# Minibinder variants against a Bacillota CoA-binding domain-containing protein

The target was a CoA-binding domain-containing protein from Bacillota, or possibly one domain of it.

Target sequence: MHPMLQKHVDSGYMKEEHGLYIEQAIEKGETLIISGHRSAGIRPFMAAIMAVVKGKYKTVQVKDEAGCANAKDVDYILVPALTEENCDSLVQAAFNAKNIVTYKETELKYSMMKIMKVQAKQVGDLSKVVNLIECRKINMIPHLINFSRMTYDEKGKVKREDLLTCEEY

Starting binder sequence: MSVEELKKEYLSLFKEVAKNFDDEDARHKFRGSWEIIENYEKMAEEDGEDPEDVKEFAKALIRYFIADIKEYIEEQNQ

All structures and outcomes here were computed rather than measured, so real binding may differ.

## Ser33 to Gly, Ala60 to Phe and Tyr64 to Phe

The first variant combined Ser33 to Gly in the binder's second helix with Ala60 to Phe and Tyr64 to Phe in its third, and it ranked better than the start. Ala60 had rested against target Lys7, and the larger Phe60 also reached target Met4. Tyr64 had hydrogen-bonded to the target's His2 and Ala51 backbone, whereas Phe64 lay against the target's His2, Pro3 and Met4. Gly33 gave up the serine's hydrogen bond to target Lys54.

The binder also shifted, bringing its Ile36, Tyr40 and Phe57 against target Ala47, Arg43 and Pro44 respectively, while some other contacts lapsed. Covering Met4 with nonpolar rings may have helped, but this variant could not separate the swaps. It became the working design.

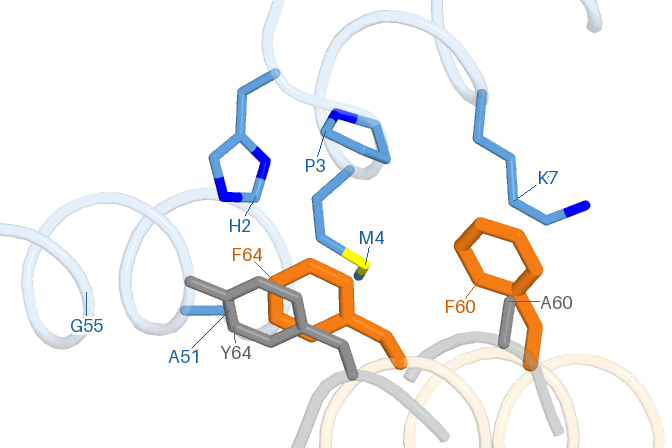
Tyr64 to Phe and Ala60 to Phe, with old side chains in gray, new ones in orange, and target residues including His2, Met4 and Lys7 in blue. The close-ups each come from a single predicted structure, whose polar contacts are dashed; a bond that most other predictions lack is treated as absent in the text.

## Asp25 to Val, Lys29 to Arg and Ile36 to Ser

Swapping Asp25 to Val, Lys29 to Arg and Ile36 to Ser in the second helix had a strongly negative predicted effect. Asp25 had formed a salt bridge with target Lys58, Lys29 had only grazed target Lys54 and Gly55, and Ile36 had nestled among target Ala47, Met50 and Lys54. The variant could not be placed reliably, perhaps because it lacked both a charge pair and a hydrophobic anchor.

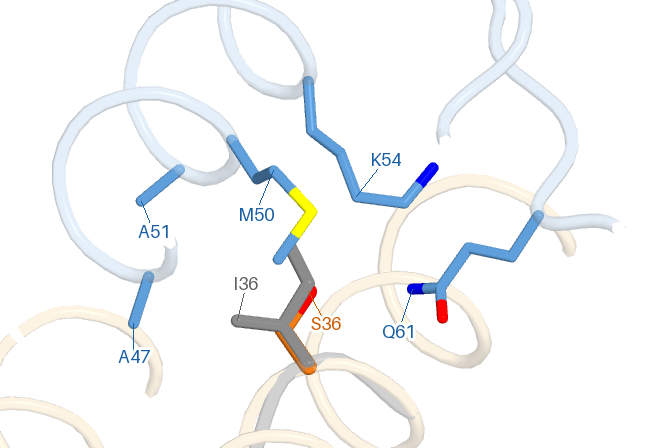
Ile36 to Ser, overlaid on the earlier pose beside target Ala47, Met50 and Lys54.

## Gly32 to Val

With Gly32 to Val alone, the binder came out far behind the working design. The backbone of this second-helix glycine had hydrogen-bonded to Gln61 on a target strand. With valine, the binding geometry was uncertain. Its branched side chain probably obstructed the close approach that the bond required.

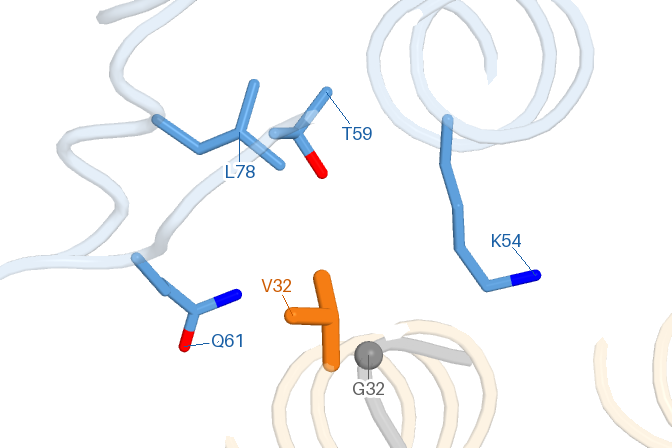
Gly32 to Val near target Lys54, Thr59, Gln61 and Leu78.

## Gly32 to Glu

Gly32 to Glu was far inferior by the score. No dependable pose emerged to preserve the backbone bond to target Gln61. Since a flexible, charged side chain and a compact, nonpolar one both fared poorly, lack of room seemed the simplest explanation.

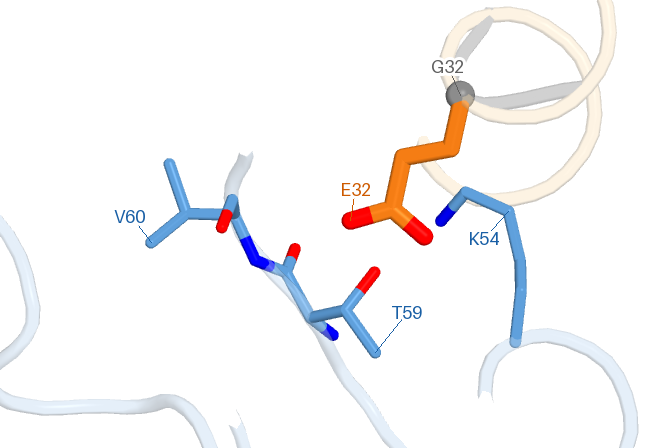
Gly32 to Glu, superimposed on the earlier pose with target Lys54, Thr59 and Val60.

## Lys29 to Gly

The variant carrying Lys29 to Gly ranked much worse. The lysine had merely brushed target Lys54 and Gly55, so its contacts did not explain why the binder's placement became uncertain. Glycine may have made this turn of the second helix too flexible.

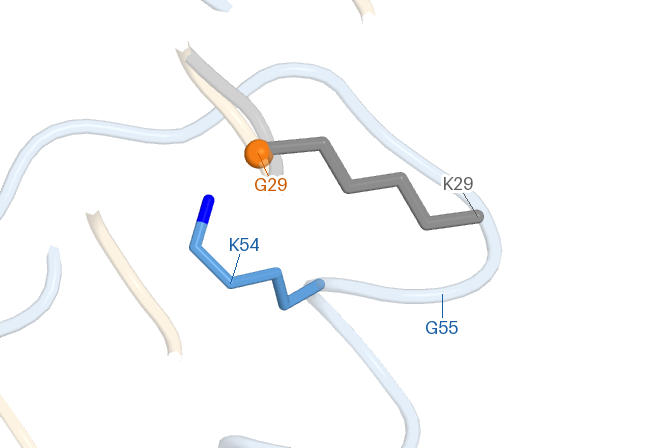
Lys29 to Gly, laid over the earlier pose next to target Lys54 and Gly55.

## Glu75 to Lys

Glu75 to Lys, near the end of the third helix, came out far ahead. Neither residue touched the target consistently, so direct contacts did not account for the gain. The charge reversal might have altered long-range electrostatics or favored the helix's C-terminal end, where positive charge is generally well accommodated. Lys75 joined Gly33, Phe60 and Phe64 in the working design.

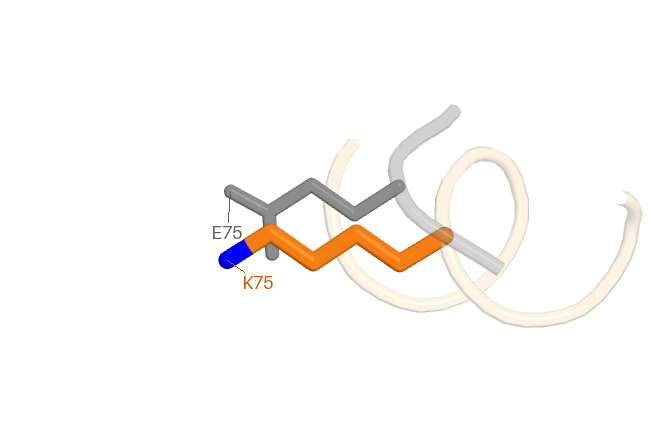
Glu75 to Lys, with no target residue near enough to be drawn.

## Phe65 to Val

The predicted effect of Phe65 to Val was strongly negative. The ring had extended from the third helix to Ala51 on a target helix, and without it the binder had no well-defined position. An alanine offers little protruding surface, and valine was probably too short to reach it.

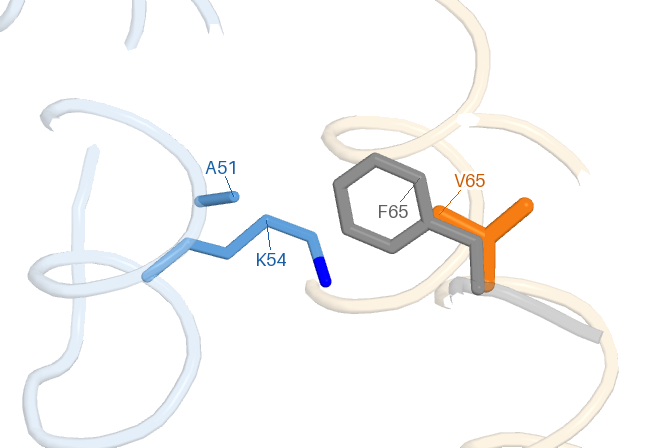
Phe65 to Val, overlaid on the earlier pose with target Ala51 and Lys54.

## Asp25 to Pro, Asn39 to Lys and Asp47 to Thr

Together, Asp25 to Pro, Asn39 to Lys and Asp47 to Thr ranked far worse than the working design. At opposite ends of the second helix, Asp25 had paired with target Lys58, and Asp47 with target Arg38 and Arg43. Between them, Asn39 had leaned on target Pro80.

The variant yielded no trustworthy pose. Removing acids and adding a lysine plausibly clashed with these basic target residues, and proline may have disturbed the helix, but no single swap could be blamed.

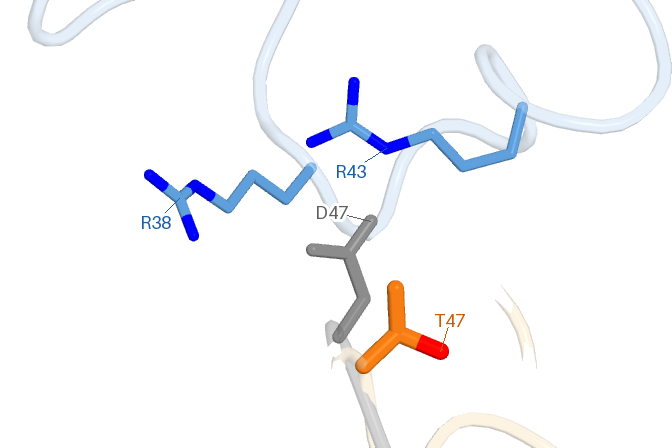
Asp47 to Thr, superimposed on the earlier pose beside target Arg38 and Arg43.

## Leu61 to Tyr

Leu61 to Tyr in the third helix left the binder far behind. Leucine had made a hydrophobic contact with target Met4, while the tyrosine variant could not be positioned with confidence. The longer, rigid ring and its polar tip likely did not fit the same space.

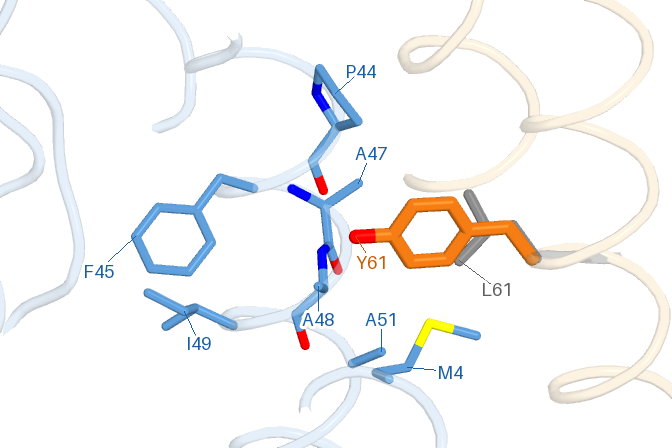
Leu61 to Tyr, laid over the earlier pose among target Met4, Pro44, Ala47 and Ala48.

## Tyr40 to Phe

By the score, Tyr40 to Phe in the second helix was greatly inferior. Both rings lay against target Arg43, Pro44 and Ala47, so the contacts left the drop unexplained. Only the hydroxyl had been removed, which suggested that a polar tip mattered here even without an identified hydrogen bond to the target.

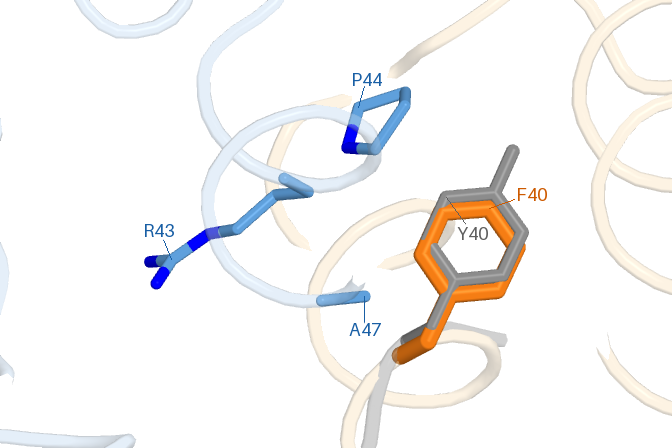
Tyr40 to Phe with target Arg43, Pro44 and Ala47.

## Phe60 to Ala

Phe60 to Ala restored the starting residue, and the variant ranked much worse. The ring had covered target Met4 and Lys7, and without it no reliable binding arrangement was predicted. This isolated one swap from the first variant and showed that the working design depended on Phe60, probably because a methyl group could not span both long target side chains.

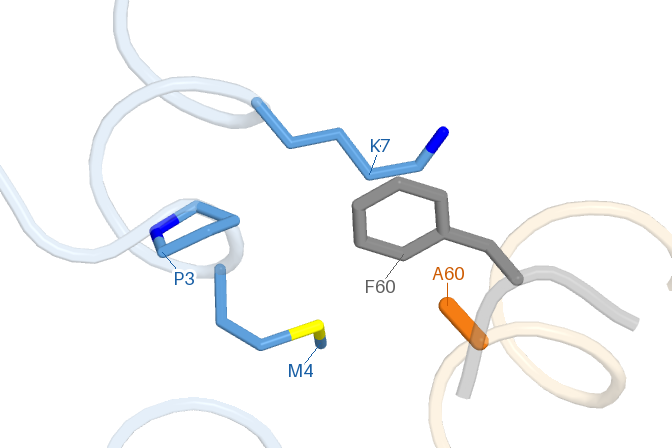
Phe60 to Ala, overlaid on the earlier pose near target Pro3, Met4 and Lys7.

## Lys29 to Ile, Asn39 to Met and Phe60 to Asp

Combining Lys29 to Ile, Asn39 to Met and Phe60 to Asp had a large negative predicted effect. Ile29 kept the backbone hydrogen bond that Lys29 by then made to target Lys54, and also packed against that residue. Met39 retained the contact with target Pro80 and extended to target Met46, Ala47 and Met50. Asp60 formed a salt bridge with target Lys7 but let go of target Met4, which binder Phe57 now touched.

Elsewhere, the bond from binder Gly32 to target Gln61 disappeared. That loss or the missing ring at position 60 may have outweighed the added contacts.

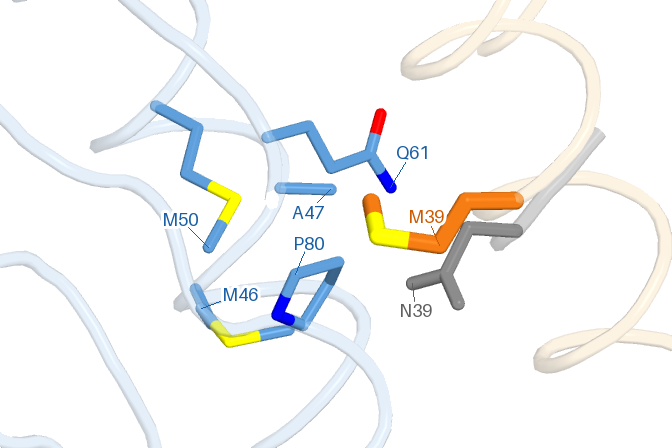
Asn39 to Met among target Met46, Ala47, Met50, Gln61 and Pro80.

## Ile36 to Val, Asp47 to Gln and Phe64 to Tyr

A variant with Ile36 to Val, Asp47 to Gln and Phe64 to Tyr came out far behind. In the working design, Ile36 had met target Ala47, Met50 and Lys54, Asp47 had bridged target Arg38 and Arg43, and Phe64 had covered target His2 and Met4. The variant adopted a different pose in which none of the new residues held a steady contact. Each swap was chemically modest, but less bulk, a lost charge and an added hydroxyl may together have disfavored the earlier arrangement.

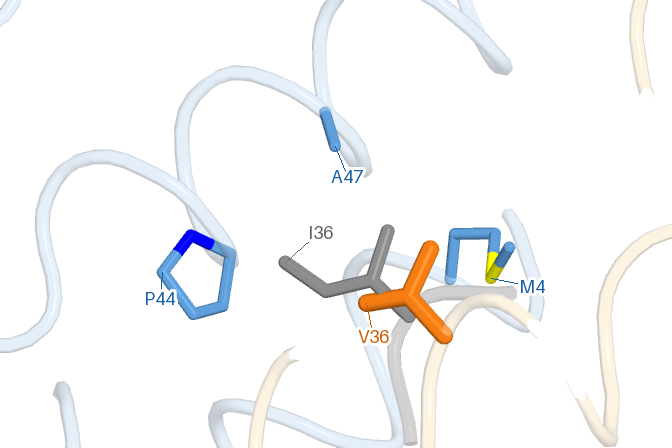
Ile36 to Val, with the old binder laid onto the new pose near target Met4, Pro44 and Ala47.

## Gly33 to Ala, Phe60 to Tyr and Phe64 to Tyr

Gly33 to Ala, Phe60 to Tyr and Phe64 to Tyr gave a variant that was far inferior by the score. Ala33, like the glycine, only skimmed target Lys54. Both tyrosines kept the ring contacts and added hydrogen bonds, Tyr60 to the backbone of target Pro3 and Tyr64 to target His2. The pose shifted, and binder Leu61 moved from target Met4 to target Ala47. The new bonds may not have repaid the cost of drawing hydroxyls out of water, although the added methyl at position 33 could also have contributed.

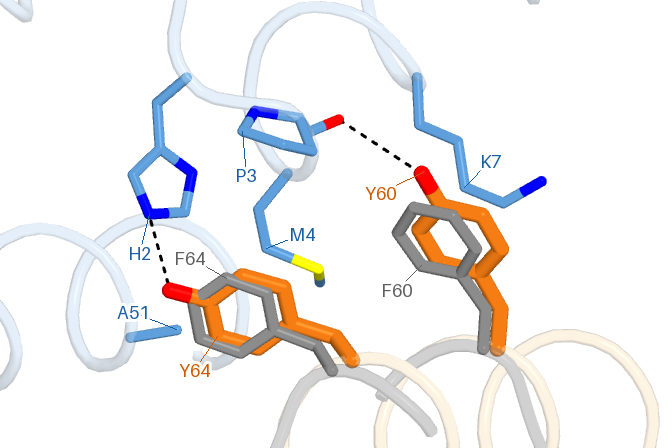
Phe64 to Tyr and Phe60 to Tyr beside target His2, Pro3, Met4 and Lys7.

## Met43 to Glu, Phe60 to Tyr and Phe64 to Tyr

With Met43 to Glu, Phe60 to Tyr and Phe64 to Tyr, the binder ranked far worse. Met43, in the second helix, had lain against target Arg43 and Tyr103. Glu43 formed a salt bridge with that arginine and touched target Ala81 instead of Tyr103. The new tyrosines again hydrogen-bonded to the target's Pro3 backbone and His2, and binder Ala44, Phe57 and Leu61 gained contacts with target Arg43, Met4 and Ala47 respectively.

The tyrosine pair was shared with the preceding variant, hinting that this patch preferred plain phenyl rings, but the pair was never tested alone.

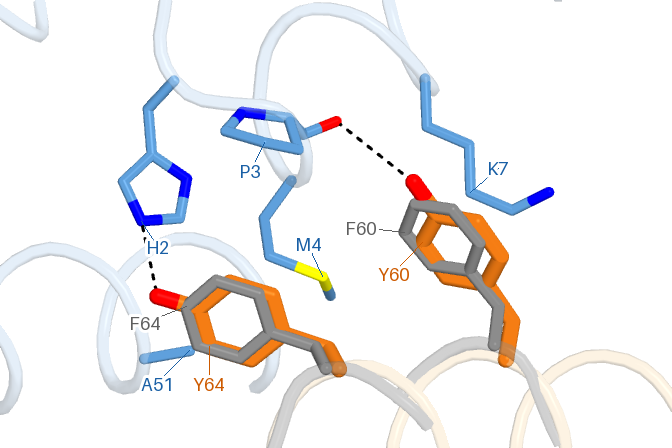
Phe64 to Tyr and Phe60 to Tyr with target His2, Pro3, Met4, Lys7 and Ala51.

## The final design and what the predictions favored

The best design overall carried Ser33 to Gly, Ala60 to Phe, Tyr64 to Phe and Glu75 to Lys. It ranked far better than the start, and its interface was predicted with confidence.

Final binder sequence: MSVEELKKEYLSLFKEVAKNFDDEDARHKFRGGWEIIENYEKMAEEDGEDPEDVKEFAKFLIRFFIADIKEYIEKQNQ

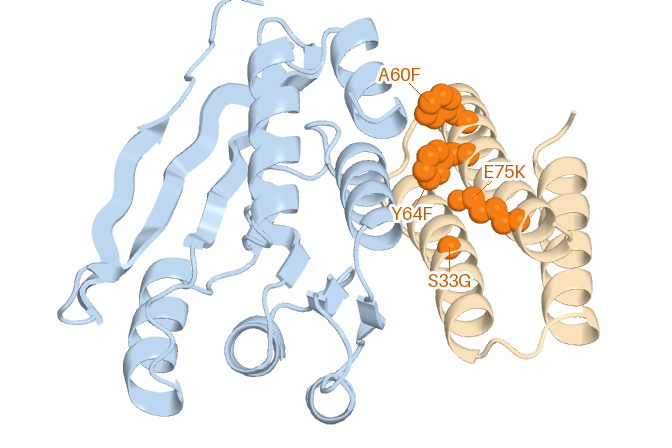
The whole final complex, with the target in pale blue, the binder in pale orange and side chains that differ from the start as orange spheres.

On the binder's third helix, the predictions favored a nonpolar face: Phe57, Phe60, Leu61 and Phe64 against the target's N-terminal stretch around Met4 and Lys7, and Phe65 against target Ala51. Away from the interface, lysine was preferred to glutamate at position 75.

On the second helix, they favored Gly32 for close approach to target Gln61, and tyrosine over phenylalanine at position 40. Evidence from combined swaps also supported hydrophobic Ile36 near target Met50, Met43 near target Tyr103, and acidic Asp25 and Asp47 facing the target's Lys58, Arg38 and Arg43.

The changes to avoid in the binder were added bulk at 32, glycine at 29, small residues at 60 or 65, tyrosine at 61 and, less certainly, polar groups at 60 and 64. Extra hydrogen bonds or salt bridges did not in themselves ensure better predicted binding.